Engineer: The target is a (2Fe-2S) ferredoxin domain-containing protein from unclassified Acidobacteriota.

Target sequence: MPRVFRKQVLVCTSEGEGKCASKGSLEVFQKFRDEVKARNLADIIVTKLGCTGQHPTGPTVVIHPDGLWYQRVTPDVVVEIIEQHLVGGKPVERLINPEMKVTG

Starting minibinder: DLRRIERLERRADRLLERFFGPRARSKRERRRIINQLRRIFRRLQRAMNRVRRRLGMPVMNIEFDEDDPDEEFADNFAAMAQQARALRAAAQ

The two are predicted to dock like this:
């Protein structure tokens, strides 16, 4: 039976100069996977995301189904996002990309 | 595009049920299912992005390495199918 996910964490890992991979997003992706696994959060999946057009504000992380776009995500804030937002239900407001805000 | 997304979702759901089900015992059969899912994945993603553009939403291009484990791909595909259903609901 296919798994059903409560949240999908999409980490932009686009390669190339000035893109998310050059800003350490692969480390962010691995950190998310490792920390989700360590906490046994089986209803969360971490997915690689290609070019989003948001490279100046990378590393970019998108949360579905919320539609929330985080910017400038580094490995040091991954646990905060997991615990406060993905488990606790409260987005980390300071990291939200203002150009990609969700209304409603 | 919504009908195309729905048809591709149904095909993917059947394949995912086979992949995780008891009939797919051999590595060869599981790989055949994954190859079919990879073809559906590309079509589904393109159709979903066309709908996103019409709704003023950002496009999303999920990437997979061919070396990624088959179960990881299948799990990610199941997540995409969830998003496809949500997208169709939002487009109504």
């Amino acid at each position: 039976m296919p798994r059903v996910f409560r949240k999908q964490v999409l980490v932009c890992t686009s390669e190339g100069e000035g893109k998310c991979a050059s800003k350490g997003s692969l480390e962010v992706f691995q950190k998310f996977r490792d920390e989700v696994k360590a906490r046994n959060l089986a209803d969360i999946i971490v997915t690689k995301l290609g070019c989003t057009g948001q490279h100046p504000t990378g590393p970019t992380v998108v949360i579905h189904p919320d539609g929330l776009w985080y910017q400038r995500v580094t490995p040091d804030v991954v646990v905060e996002i997991i615990e406060q937002h993905l488990v606790g239900g409260k987005p980390v407001e300071r990291l939200i990309n203002p150009e990609m805000k969700v209304t409603g | 595009d919504l009908r195309r997304i729905e048809r591709l979702e149904r095909r993917a759901d059947r394949l995912l049920e086979r992949f995780f089900g008891p009939r797919a015992r051999s590595k060869r059969e599981r790989r055949r299912i994954i190859n079919q899912l990879r073809r559906i994945f590309r079509r589904l993603q393109r159709a979903m992005n066309r709908v996103r553009r019409r709704l003023g939403m950002p496009v999303m291009n999920i990437e997979f390495d061919e070396d990624d484990p088959d179960e990881e791909f299948a799990d990610n595909f199941a997540a995409m199918a969830q998003q496809a259903r949500a997208l169709r609901a939002a487009a109504q």

Analyst: All structures and binding changes here are computed, and none is confirmed by measurement.

Engineer: In the binder's first helix, E17 touches target P2, and F20 covers target M1 and P2. Could E17→V with F20→Q tighten the hold?

Analyst: No, the predicted hold stays similar, so we keep the start as the working design. Both new side chains only graze those residues, suggesting that looser contact is tolerable here.

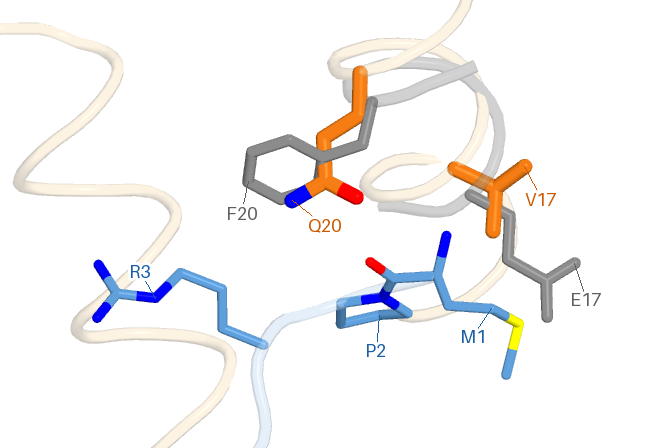
F20→Q and E17→V near target M1, P2 and R3, with old side chains gray, new ones orange and target residues blue. Dashes in these pictures mark polar contacts in a single prediction; the text follows the consensus of the predictions, so the two can differ.

Engineer: In the binder's loop, I62 touches target L10 and T47, while E63 touches target G50 and pairs backbones with K48. Binder Q83, in helix 3, hydrogen-bonds to target H64. Do I62→V, E63→I and Q83→M compromise recognition?

Analyst: No, predicted recognition is about the same, and nothing carries forward. V62 loses target L10, I63 adds L49, and M83 rests against H64 without the hydrogen bond. Gains and losses may cancel.

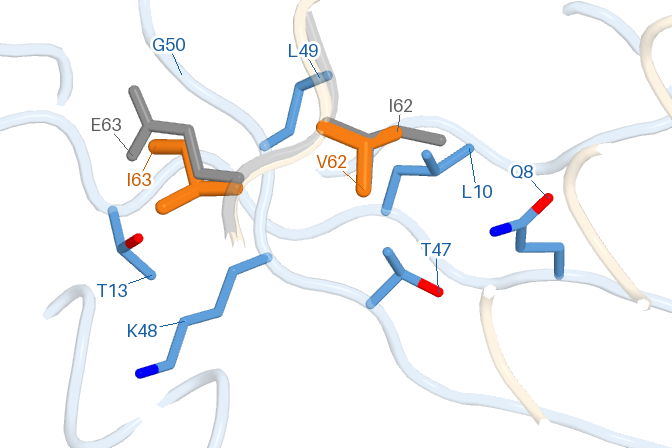
E63→I and I62→V beside target L10, T47, K48 and L49.

Engineer: In helix 3, A78 brushes target P2, R3 and F5, and A79 lies against F5. Should A78→P and A79→Q, with E63→D in the loop, be avoided?

Analyst: Yes, predicted binding drops sharply, and no reliable bound arrangement emerges. Proline may disrupt the helix, though its effect isn't isolated.

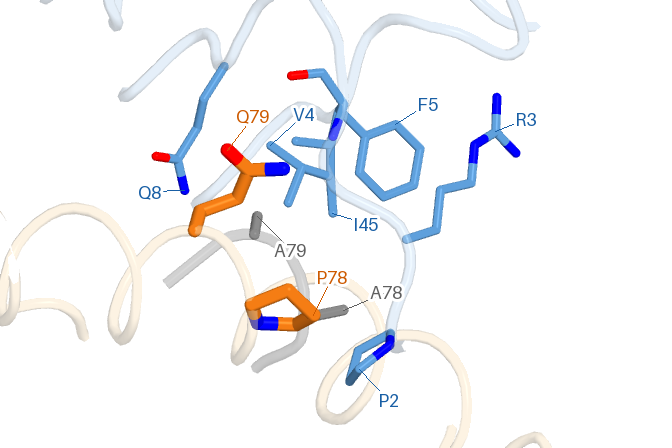
A79→Q and A78→P near target P2, R3 and F5.

Engineer: Binder L16 touches target P2, while R52 in helix 2 has no lasting contact. What's your estimate for L16→F, R52→Q and E63→R?

Analyst: Binding weakens greatly, by this estimate. R63 keeps the backbone pairing and hydrogen-bonds to target T13's backbone, but F16 and Q52 make no stable contact. Contacts with target P2, L10 and M100 are lost, perhaps outweighing gains elsewhere.

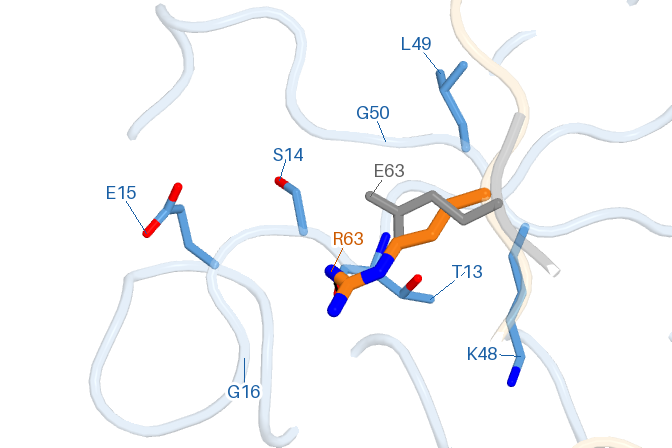
E63→R near target T13, K48 and G50.

Engineer: Binder Q83 hydrogen-bonds to target H64, and A86, a turn along, has no consistent partner. Evaluate Q83→M with A86→H: better, worse or equivalent?

Analyst: A better binder, as predicted, and both substitutions enter the working design. M83 lies against target H64, while H86 reaches H64 and P65. The histidine ring plausibly covers surface that alanine cannot reach, although methionine may contribute too.

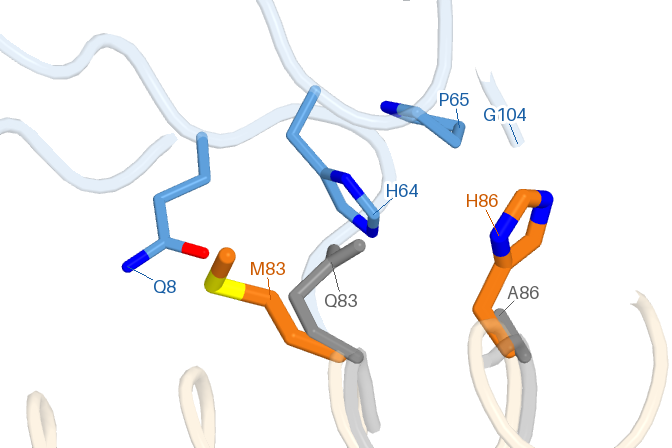
Q83→M and A86→H beside target H64 and P65.

Engineer: Binder F20 covers target M1 and P2, E63 pairs with target K48, and E72 in helix 3 forms a salt bridge with target R33. Could F20→L, E63→D and E72→L tighten the hold?

Analyst: No, the modelled hold is far looser, and the binder shifts. D63 hydrogen-bonds to target T13 and L72 meets F29 and T47, but L20 disengages. Helix 3 also loses contacts with target F5 and I45, so the new position probably fits less well.

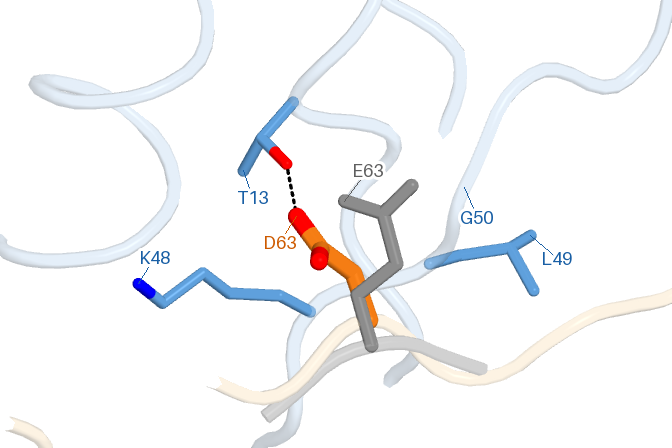
E63→D near target T13 and K48.

Engineer: In the working design, loop residue D65 forms a salt bridge with target K48, and A79 touches target F5 and I45. Do E63→M, D65→N and A79→E compromise recognition?

Analyst: Yes, severely, in the prediction. M63 adds target L49, but neutral N65 loses the bridge. E79 hydrogen-bonds to target F5's backbone, while binder Q82 loses its own bond there. Glutamate may be intruding on a spot suited to alanine.

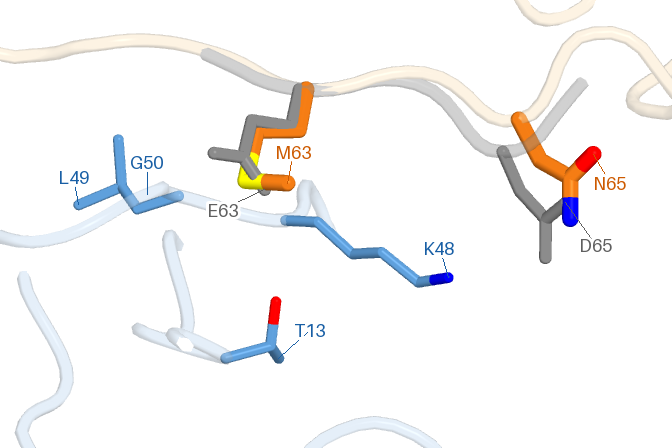
E63→M and D65→N near target K48, L49 and G50.

Engineer: Binder Q82, in helix 3, touches target V4 and F5 besides making that backbone bond, and E72 pairs with target R33. Should E72→A with Q82→N be avoided?

Analyst: Yes, computed binding drops. A72 has no charge for the bridge, and N82 only skims target F5. Asparagine keeps the amide but is one carbon shorter, probably too short for the bond.

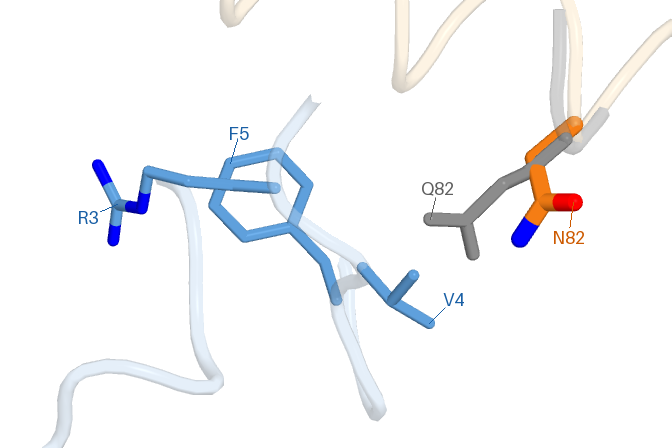
Q82→N beside target R3, V4 and F5.

Engineer: Take the same binder contacts: F20 with target M1 and P2, E63 with K48 and G50, and E72 with R33. What's your estimate for F20→E, E63→A and E72→K?

Analyst: Binding weakens, by this estimate. E20 makes only glancing contact, and A63 keeps the backbone pairing but loses target G50. K72 puts a positive charge near target R33, likely turning attraction into repulsion.

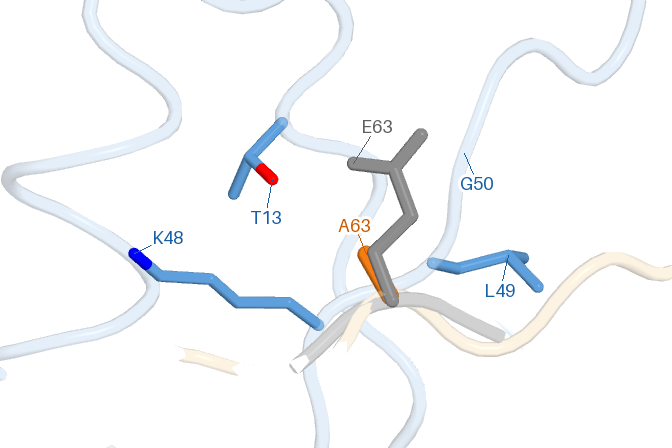
E63→A beside target K48 and G50.

Engineer: Binder L16 rests on target P2, and A78 grazes P2 and R3. Evaluate L16→I with A78→R.

Analyst: A worse binder is predicted. R78 meets target P2 and R3 more fully, but binder I16 and E17 both lose P2. That loss may matter, as may placing one arginine beside another.

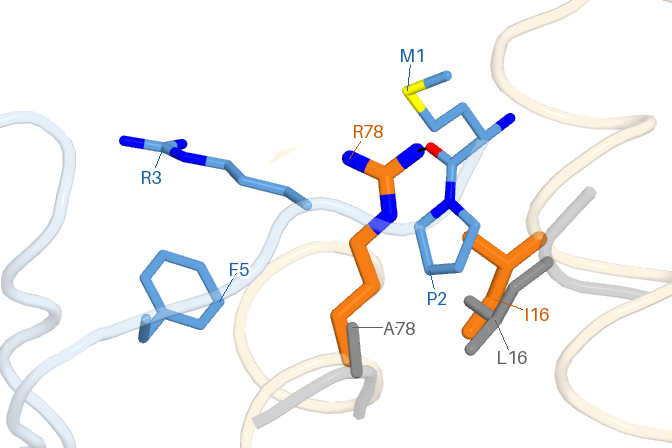
A78→R and L16→I near target P2 and R3.

Engineer: In the binder's loop, D65 pairs with target K48, while D68 has no regular partner. Could D65→K with D68→V tighten the hold?

Analyst: No, a looser hold is expected. K65 forms a salt bridge with target E15 instead, V68 stays unengaged, and binder N76 loses target I45. The new charge pair apparently doesn't cover the losses.

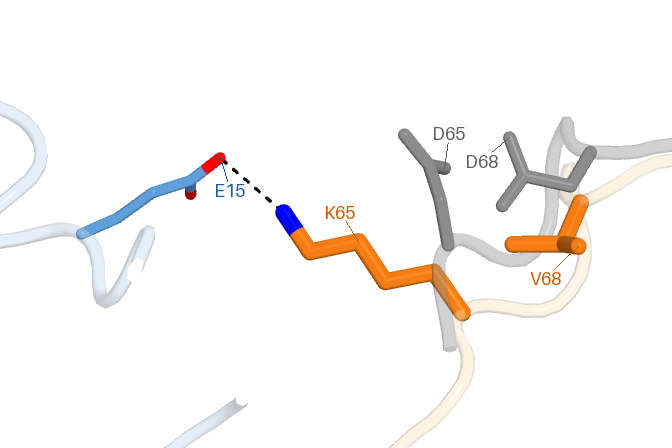
D65→K and D68→V near target E15, with the old binder overlaid on the new pose.

Engineer: Along helix 3, D75 forms a salt bridge with target R3 and touches F5. N76 touches target I45 and hydrogen-bonds to T47, and Q82 bonds to F5's backbone. Do D75→E, N76→S and Q82→M compromise recognition?

Analyst: Yes, predicted recognition suffers badly. E75 keeps the bridge but leaves target F5, S76 scarcely reaches T47, and M82 touches F5 without the bond. Losing both hydrogen bonds is a plausible cause.

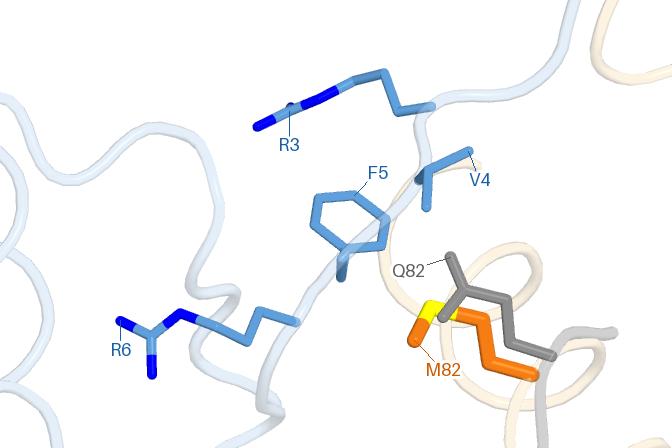
Q82→M beside target V4 and F5.

Engineer: Binder Q82 engages target V4 and F5, and M83 lies against target H64. Should Q82→S with M83→V be avoided?

Analyst: Yes, modelled binding falls steeply. V83 still touches target H64, but S82 makes no lasting contact. This again suggests that position 82 needs glutamine's reach and amide, though valine's weaker helix preference could contribute.

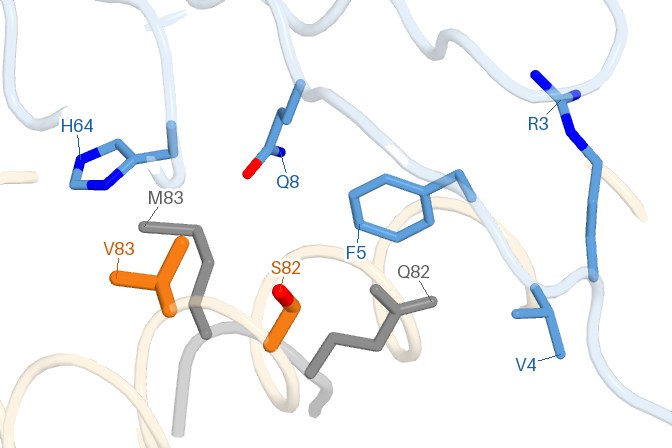
Q82→S and M83→V near target V4, F5 and H64.

Engineer: Binder F20 covers target M1 and P2, D75 pairs with R3, and A79 touches F5 and I45. What's your estimate for F20→Y, D75→S and A79→Y?

Analyst: Binding weakens greatly, by this estimate. Y20 keeps its contacts, but S75 loses the salt bridge. Y79 spreads over target F5, Q8 and H64, while binder Q82 loses its backbone bond. That also happens with glutamate at 79, so larger side chains there may crowd it out.

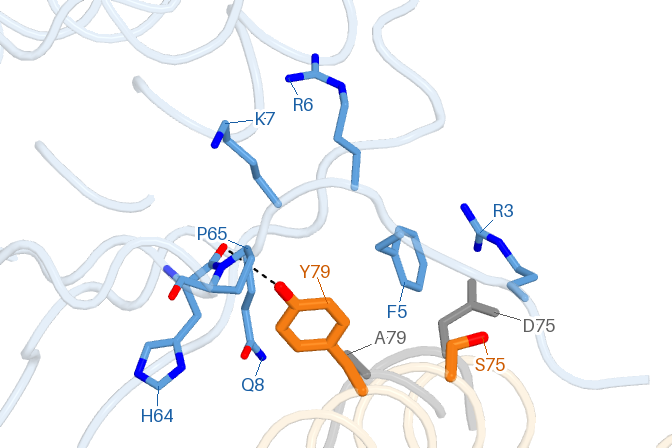
A79→Y and D75→S near target R3, F5, Q8 and H64.

Engineer: Binder E17 touches target P2, E63 meets K48 and G50, and N76 touches I45 and bonds to T47. Evaluate E17→F, E63→I and N76→H.

Analyst: A better binder, by prediction, and all three join the working design. F17 covers target M1 as well as P2. I63 keeps the backbone pairing and lies against target K48 and L49, while H76 keeps the T47 bond and fits against I45 and T47. Broader packing with hydrogen bonds intact probably helps, but no single substitution can take the credit.

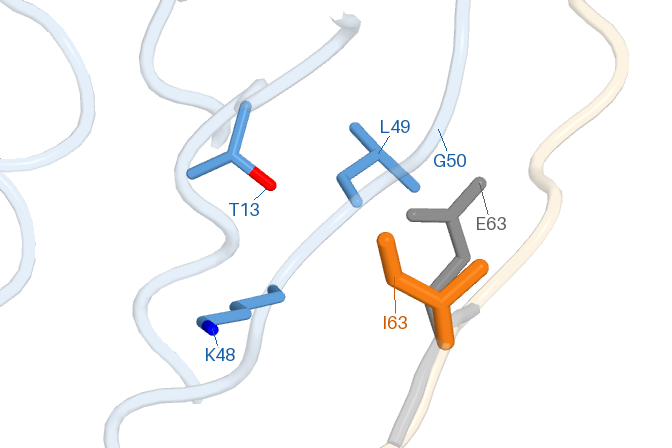
E63→I beside target K48, L49 and G50.

Engineer: Binder loop residue M60 touches target L10 and L49, and A78 skims P2, R3 and F5. Could M60→L with A78→S tighten the hold?

Analyst: No, the computed hold stays similar, so neither is kept. L60 trades target L10 for W69 while retaining L49, and S78 remains marginal. Either nonpolar side chain seems to suit this greasy patch.

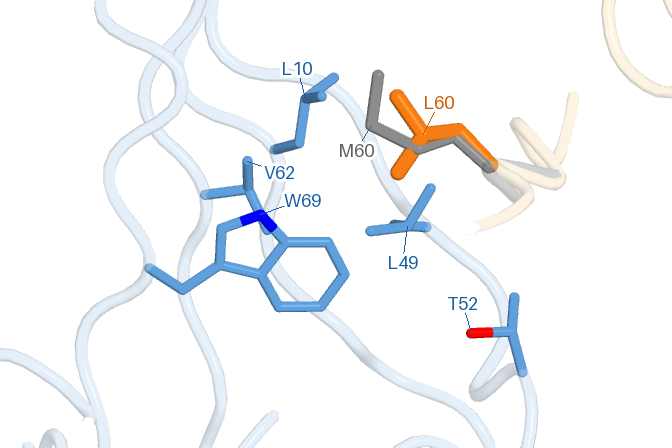
M60→L near target L10, L49 and W69.

Engineer: Binder F20 covers target M1 and P2, while F41 in helix 2 has no persistent target contact. Does F20→W with F41→H compromise recognition?

Analyst: No, predicted recognition improves, and both enter the working design. W20 touches the same residues and H41 stays unengaged, so the contacts don't explain the gain. The larger ring might cover methionine and proline better, or H41 might act indirectly.

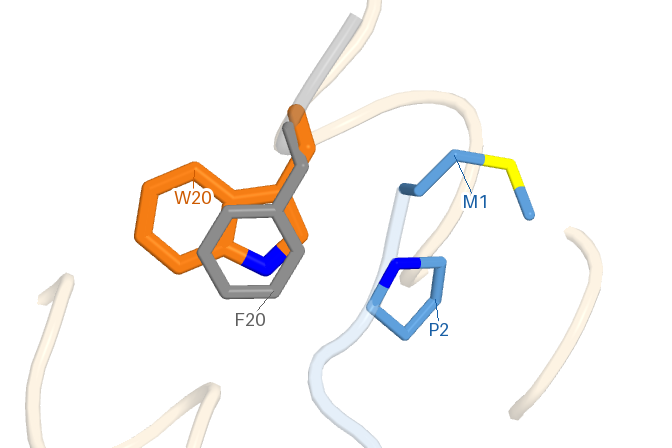
F20→W beside target M1 and P2.

Engineer: Binder I63 lies along target K48, L49 and G50, and A78 grazes P2, R3 and F5. Should I63→Y with A78→W be avoided?

Analyst: Yes, expected binding drops sharply. W78 meets target P2 and F5 and hydrogen-bonds to R3's backbone, but Y63 retains only K48. Binder L16 also loses target P2, and Q82 loses V4. The bulky rings may displace useful contacts.

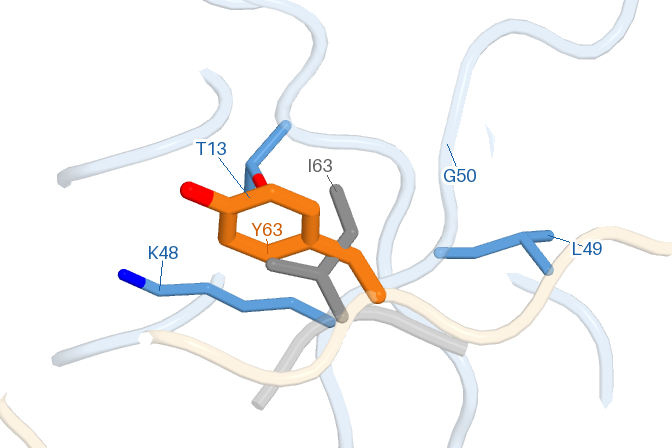
I63→Y near target K48, L49 and G50.

Engineer: Which design comes out best, and what does this target want?

Analyst: The best carries E17→F, F20→W, F41→H, E63→I, N76→H, Q83→M and A86→H. It is predicted to bind far better than the start, with a confidently modelled interface.

Final sequence: DLRRIERLERRADRLLFRFWGPRARSKRERRRIINQLRRIHRRLQRAMNRVRRRLGMPVMNIIFDEDDPDEEFADHFAAMAQMARHLRAAAQ

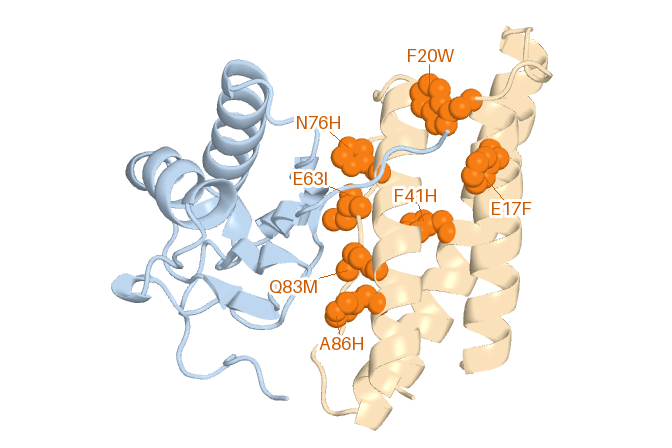
The final complex, with the target pale blue, the binder pale orange and side chains changed from the start as orange spheres.

Analyst: The predictions favor leucine at binder position 16 and aromatic rings at 17 and 20, around the target's M1 and P2. In the loop, binder N61 and I63 pair backbones with target G50 and K48, while P58, M60, I62 and I63 supply nonpolar contact and D65 meets K48's charge.

In helix 3, they favor acidic D75 against target R3, H76 packing and hydrogen-bonding at T47, and Q82 reaching F5's backbone. Positions 78 and 79 do best small, and M83 with H86 covers target H64 and P65.

Since substitutions come in groups, individual preferences are inferences. Still, the predictions argue against proline or bulk at 78, larger side chains at 79, replacing Q82, and removing or reversing the acids at 65, 72 and 75.